The target was the cyclophilin-type PPIase domain of peptidyl-prolyl cis-trans isomerase-like 2 from Rhizopus delemar.

Target sequence: KKSYARIITNYGNINVELFSDKKPKTCHNFIELAKTGYYNDVIFHRNIKKFMIQGGDPTGTGKGGESIWKRYFPDEIKTTLKHDARGVLSMANRGKDTNGSQFFITYAAAPHLDGLHTVFGKVVGGLDVLSKLESIPVDEKDRPEREIKIKQIQM

Starting minibinder sequence: MLITQEEIISFLKEELGFSEEEAEEFLDKFLLWIDDDDEEFPITDFFAFLFRKGLGGYAEVLREFASR

Modelled complex:
Amino acid sequence: KKSYARIITNYGNINVELFSDKKPKTCHNFIELAKTGYYNDVIFHRNIKKFMIQGGDPTGTGKGGESIWKRYFPDEIKTTLKHDARGVLSMANRGKDTNGSQFFITYAAAPHLDGLHTVFGKVVGGLDVLSKLESIPVDEKDRPEREIKIKQIQM
Amino acid sequence: MLITQEEIISFLKEELGFSEEEAEEFLDKFLLWIDDDDEEFPITDFFAFLFRKGLGGYAEVLREFASR
């Protein structure tokens, strides 16, 4: 049984499949944060062309965000799930076993991240929206000059 | 995986051929970009900065370097 989420942004919707069977803690965290509205009105604070877009920090600073358990939780690394394409959904972190709420979506394969970040889903719809986001200009800190935000994430 | 300021300097000099001065200048720009002056950082923050500077092609070299 597959799990899906719709990330509703101010630029359109991105539909993702969640690998709940292979990444149960990570997907549970994402799903519960979505259901509680934790991601509502949260921006994508870092957007780097040809690499990835990152968000999910309610503080908007890149230094915040908590898991549904209010503490870091362990990586769920499996060698068969890799950052091997555009549209891979993966957890941001601050080193081993420091998952909170922040996540990113790749714009291109990023094999240098394999084994360091938990891949927990993939984009299955809205690749045109993803391309639109990639085109938005960024400032000196790679912060979008026009705000890109999650209105809500629907299960 | 974390990477230190010293390791960043070593990577830039040893793998990318920067002079000491060039490496220090690059590091200073990274520290301003991350808005942080800690001694170590998540390596993914430095990967991101490499991509920002058009040096994303060295990301796998950096991954290998940091694994030594």

All structures and binding outcomes here were predicted by computer, not measured.

The first candidate carried W33Y and R52H and came out slightly ahead of the starting design in the prediction. On helix 2, tyrosine kept tryptophan's hydrogen bond to target D142 but no longer lay against target R46. On helix 3, histidine replaced arginine's salt bridge to that same aspartate with a hydrogen bond, and held the target backbone at E140 but not D139. Both smaller side chains could evidently still serve this acidic loop, and the candidate became the reference.

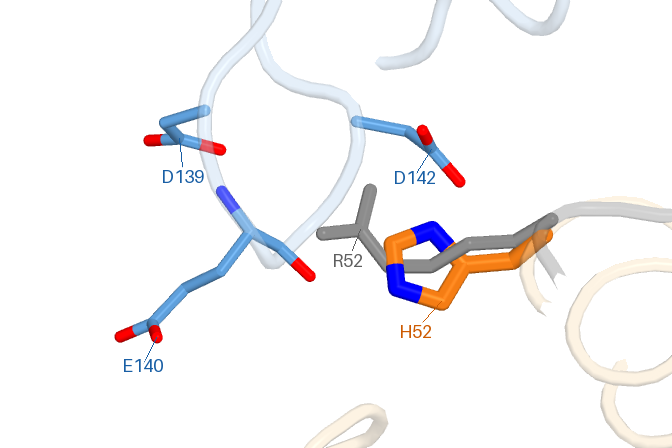
R52H beside target D139, E140 and D142, with the old side chain gray, the new one orange and target residues blue. Dashes in these pictures mark polar contacts in a single prediction; the text follows the consensus of the predictions, so the two can differ.

D45Y, F47Y, E60Y and R63S together were predicted to destabilize the complex severely and were discarded. In the reference, binder D45 formed a salt bridge with target R46, and binder R63 hydrogen-bonded to the target backbone at H112 and D114. Removing both charged groups may have been costly, but the new binder could not be placed reliably.

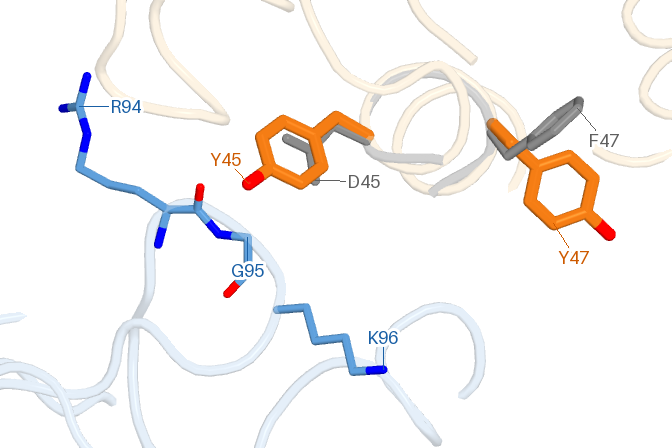
D45Y and F47Y near target R94, G95 and K96, with the old binder laid onto the new pose.

With E60M and R63K, both on helix 4, the design was expected to be a much weaker binder, so the reference stood. The glutamate had rested on target P111, and the arginine on target H112 and L116. Although lysine preserved the positive charge, no dependable arrangement emerged, and the contacts did not explain the drop.

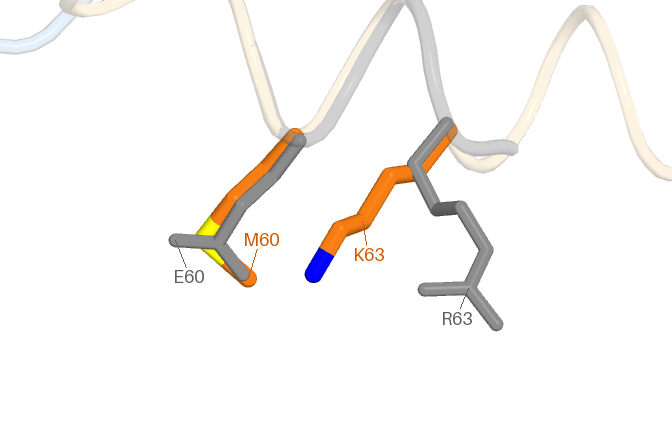
R63K and E60M, with the old binder superimposed on the new pose.

A candidate combining L32D, F46L, H52R and A59V came out behind in the prediction and was dropped. Arginine recovered its salt bridge to target D142, and valine touched target H112 as alanine had, but binder E60 and R63 lost their packing against target P111 and H112, respectively. Binder positions 32 and 46 made little or no target contact, so part of the cost may have arisen within the binder's own fold.

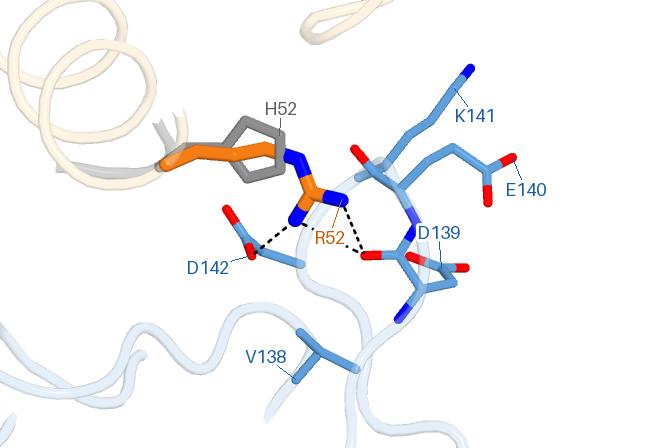
H52R alongside the target stretch from V138 to D142.

Y33N and E60R were predicted to diminish binding greatly and were not retained. Asparagine reached the backbone of target E140 but gave up the ring's packing on target K141 and D142, along with the hydrogen bond to the latter. Arginine only grazed target P111 and H112. Reduced packing at both sites was a plausible cause, despite a new salt bridge from binder D35 to target K141.

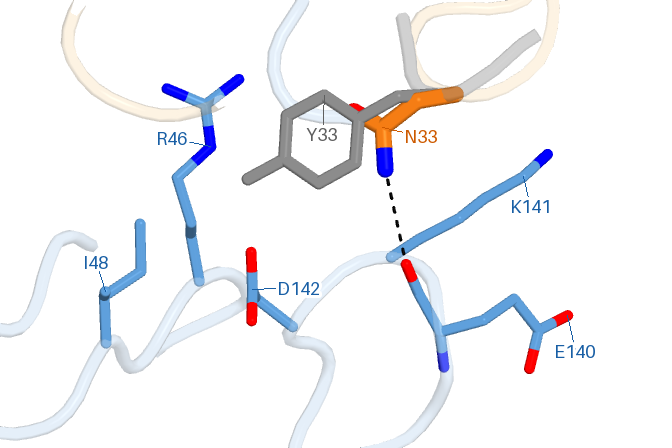
Y33N among target R46, I48, E140, K141 and D142.

The pair P42D and T44R fell far behind in the prediction, leaving the reference unchanged. The proline on strand 2 had lain against target R94, and the threonine on helix 3 against target H117. A long arginine may not have fitted where threonine sat, although the modelled complex was too uncertain to show this.

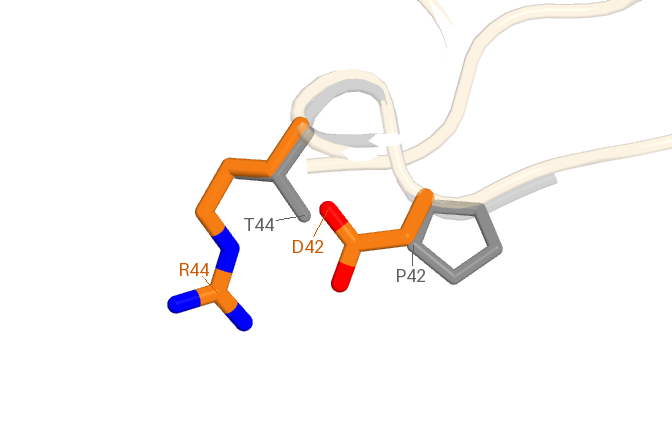
T44R and P42D, with the old binder overlaid on the new pose.

H52R with E60L left predicted binding about the same, and neither was adopted. Arginine again paired with target D142, and leucine covered target P111 and H112, while binder R63 stopped packing on that histidine. The added salt bridge brought no evident net gain in this combination.

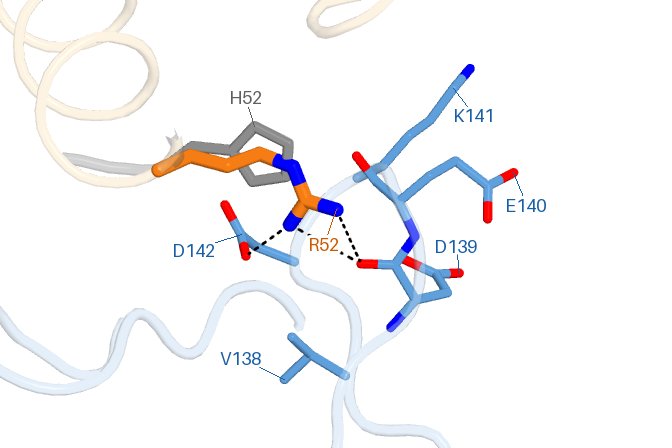
H52R next to target D139, E140 and D142.

Introducing T44N and R63H gave what was expected to be a far weaker binder, which was set aside without a trustworthy placement. Histidine probably lacked arginine's reach to the target backbone at H112 and D114, but asparagine could also have disturbed the contact with target H117.

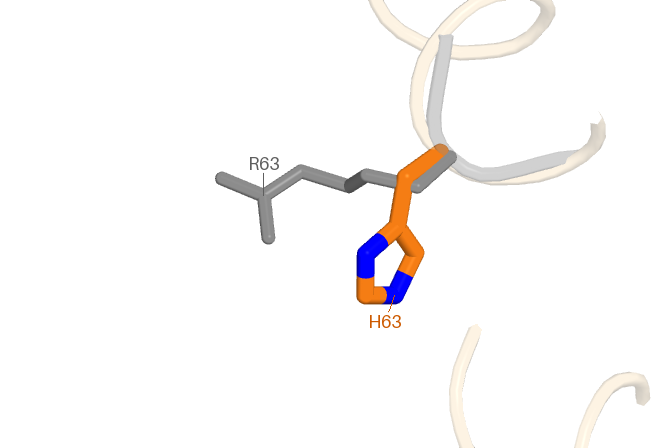
R63H, with the old binder laid over the new pose.

I34E, F47W, F51Y and A59Y were predicted to destabilize the complex greatly and were rejected. Binder F47, F51 and A59 had all converged on target H112, whereas binder I34 only brushed target K63. Enlarging three side chains around one histidine may have overcrowded it, though the new geometry was unreliable.

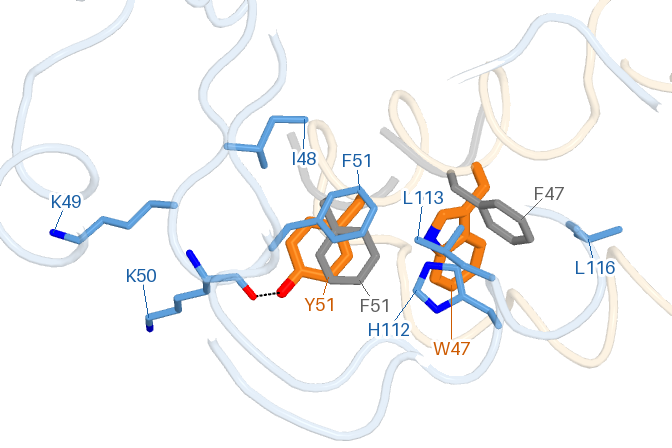
Binder mutations F51Y and F47W near target F51, H112, L113 and L116.

The candidate bearing F47Y, F51Y, E60L and E64R came out about level in the prediction and did not replace the reference. Both tyrosines preserved the phenylalanines' packing on the patch formed by target F51, H112 and L113, suggesting room for added hydroxyl groups. Leucine lay against target P111 and H112, and the new arginine found no steady partner on the target.

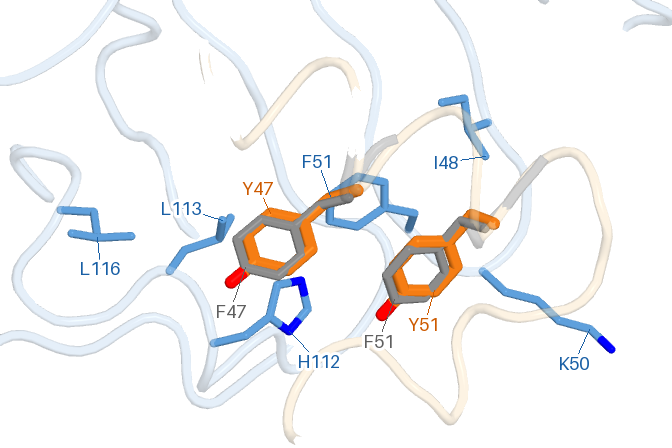
Binder mutations F51Y and F47Y facing target I48, F51, H112 and L113.

M1I, F47T, A48E and F51I were predicted to diminish binding sharply, and the reference was kept. The mutations removed both aromatic rings from around target H112, put a charge where alanine had touched target R46, and altered the residue next to target L116. Lost aromatic packing was a reasonable suspect, but no clear binding mode remained to support the idea.

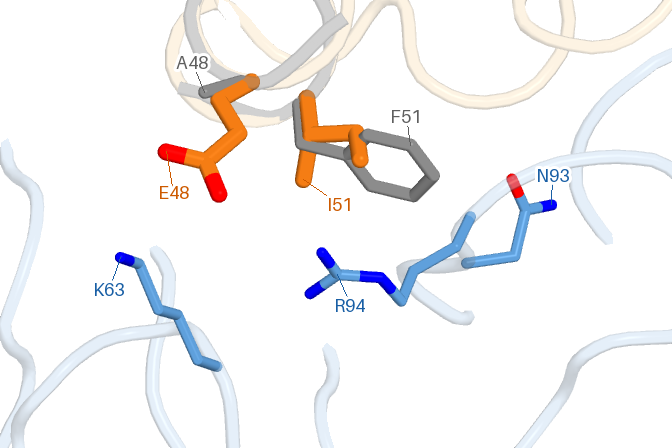
F51I and A48E near target K63, N93 and R94, with the old binder laid onto the new pose.

F51L together with R63I also finished far behind in the prediction and was abandoned. Leucine offered no flat ring to target F51 and H112, and isoleucine's side chain could not donate hydrogen bonds to the target backbone as arginine's could. Either loss might have accounted for the poorly defined complex.

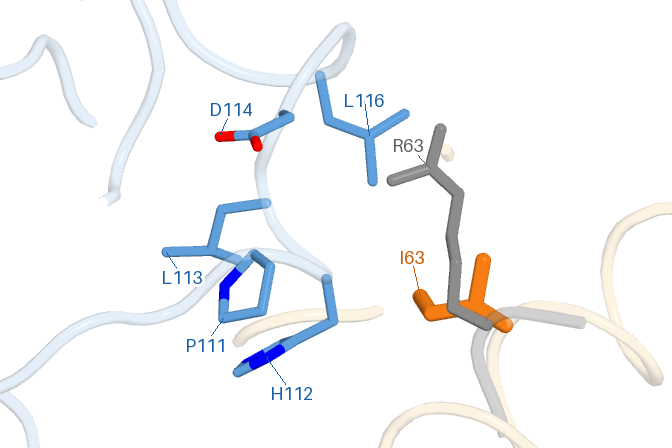
R63I beside target H112, D114 and L116.

A candidate with M1F and Y33E was expected to be a much weaker binder and went no further. The methionine had touched target L116, and the tyrosine had hydrogen-bonded to target D142. Glutamate may have been repelled by that acidic loop, but the placement was uncertain and the phenylalanine's effect could not be separated.

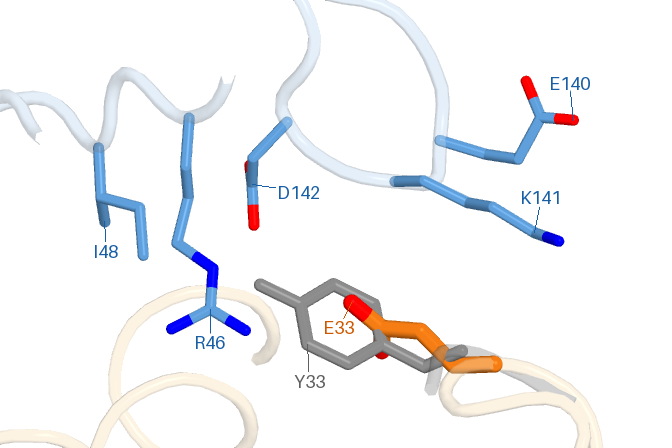
Y33E near target R46, E140, K141 and D142.

I34M and P42E were predicted to destabilize the complex markedly and were not kept. The isoleucine had scarcely met target K63, while the proline had packed against target R94. Again an acidic replacement for proline accompanied an unresolved complex, hinting that its shape or backbone rigidity mattered more than a charge complementary to the arginine.

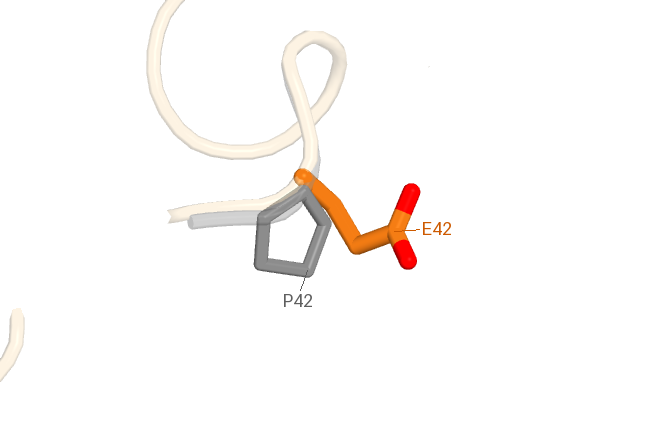
P42E, with the old binder superimposed on the new pose.

F18M, T44S, F51Y and S67E were predicted to boost binding, and all four entered the reference. Serine hydrogen-bonded to target H117, where threonine had only packed in the preceding reference, and tyrosine maintained the ring contacts with target F51 and H112. Binder L32 also regained a backbone hydrogen bond to target K141. Binder positions 18 and 67 had no steady target contact, making serine a plausible contributor, though no mutation was isolated.

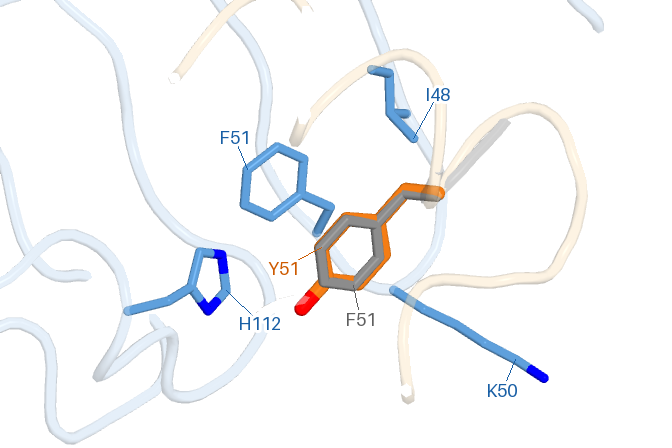
Binder mutation F51Y among target I48, K50, F51 and H112.

Against this reference, L2D, P42E, A48L and H52D came out far behind in the prediction and were discarded. No reliable complex was obtained, but several liabilities seemed possible. Aspartate put a negative charge where histidine had engaged target E140 and D142, leucine added bulk near target R46, I48 and F51, and the proline was lost again.

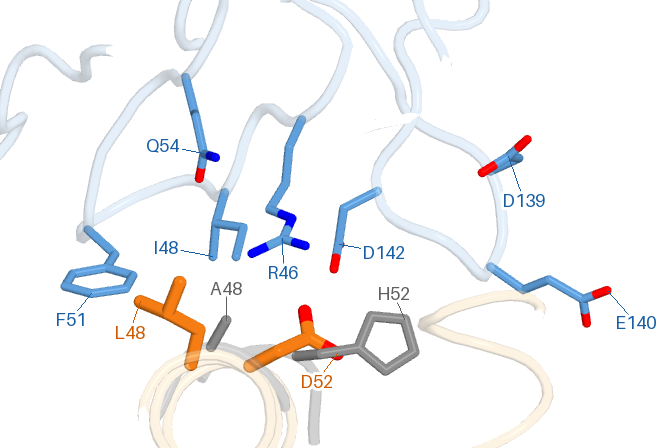
H52D and A48L near target R46, I48, F51, E140 and D142.

I9V, F41L, E60M and R63K were predicted to stabilize the complex, and this candidate became the reference. Methionine lay on target H112 rather than P111, and lysine reproduced arginine's hydrogen bonds to the target backbone at H112 and D114. Elsewhere, binder D36 gained a salt bridge to target R94, and binder F47 and A48 packed on target L116 and R46, respectively. E60M and R63K had fared badly as a pair earlier, so their effect apparently depended on context, whether the mutations adopted in between or I9V and F41L, neither of which steadily touched the target.

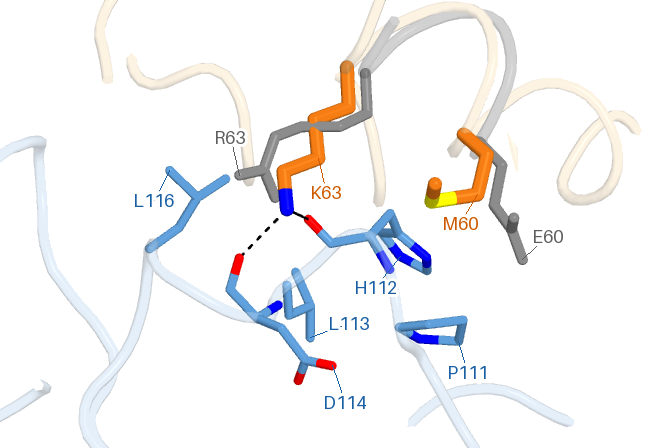
R63K and E60M beside target P111, H112, D114 and L116.

H52R, A59V, M60L and K63R made little difference to predicted binding and were not carried forward. Binder R52 restored the salt bridge to target D142, valine and leucine both stayed on target H112, and binder R63 kept the hydrogen bonds to the target backbone. Each replacement seemed to do much the same job as its predecessor.

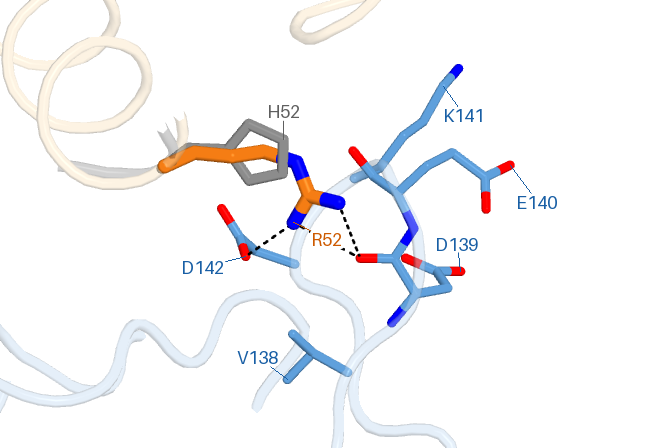
H52R with target residues V138 through D142.

L32E, F47Y, A59V and K63R likewise came out roughly even in the prediction, so the reference held. Glutamate, like leucine, only skimmed target K141. Tyrosine retained target H112 and L113 but not L116, while valine and arginine preserved their positions' main contacts. Binder S44 lost its hydrogen bond to target H117, suggesting that the bond was dispensable or was offset by new packing on target I48 and P111.

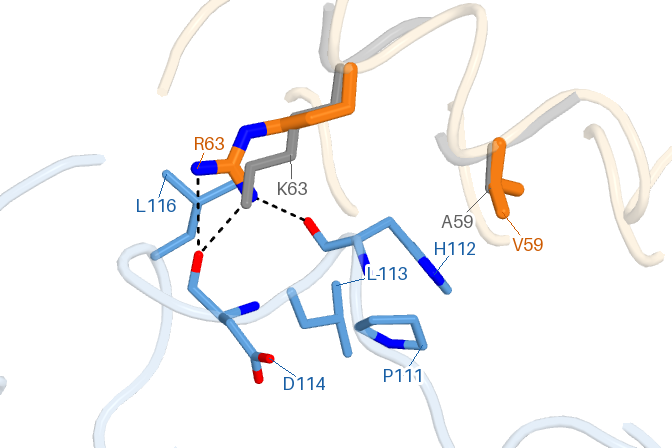
Binder mutations K63R and A59V near target P111, H112, D114 and L116.

The best design overall carried I9V, F18M, W33Y, F41L, T44S, F51Y, R52H, E60M, R63K and S67E. It had a confidently modelled interface and was expected to be a far stronger binder than the starting design.

Final sequence: MLITQEEIVSFLKEELGMSEEEAEEFLDKFLLYIDDDDEELPISDFFAFLYHKGLGGYAMVLKEFAER

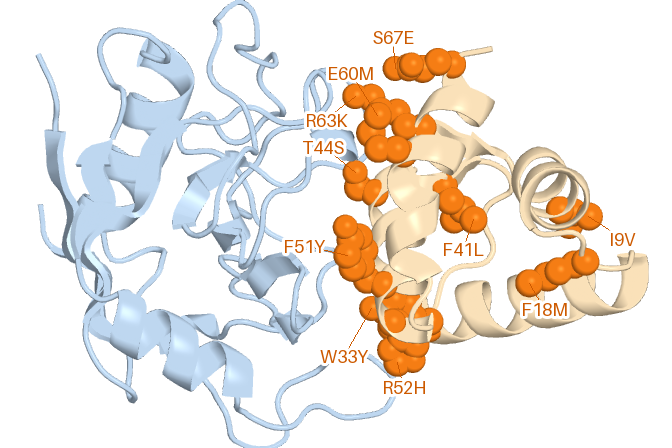
The whole final complex, with the target pale blue, the binder pale orange and side chains that differ from the start as orange spheres.

Since mutations always came in groups, the preferences of single positions remained inferences. The predictions favored a binder that surrounded target H112 and the neighboring hydrophobic surface, using phenylalanine or tyrosine at binder positions 47 and 51, a small residue at 59 and, in a suitable background, methionine or leucine at 60. They also favored a long, positively charged donor at binder position 63, arginine or lysine, to reach the target backbone at H112 and D114.

At the target's acidic loop around D142, the favored binders offered an aromatic hydrogen-bond donor at 33 and histidine or arginine at 52. They kept proline at 42, serine or threonine at 44 and alanine at 48, with binder D45 paired to target R46 and binder D36 to target K63 and, in the best design, R94. The predictions disfavored candidates that placed acids at binder positions 33, 42 or 52, added bulk at 44 or 48, stripped the rings from 47 and 51, shortened 63 to a residue without that reach, or crowded several larger rings around target H112.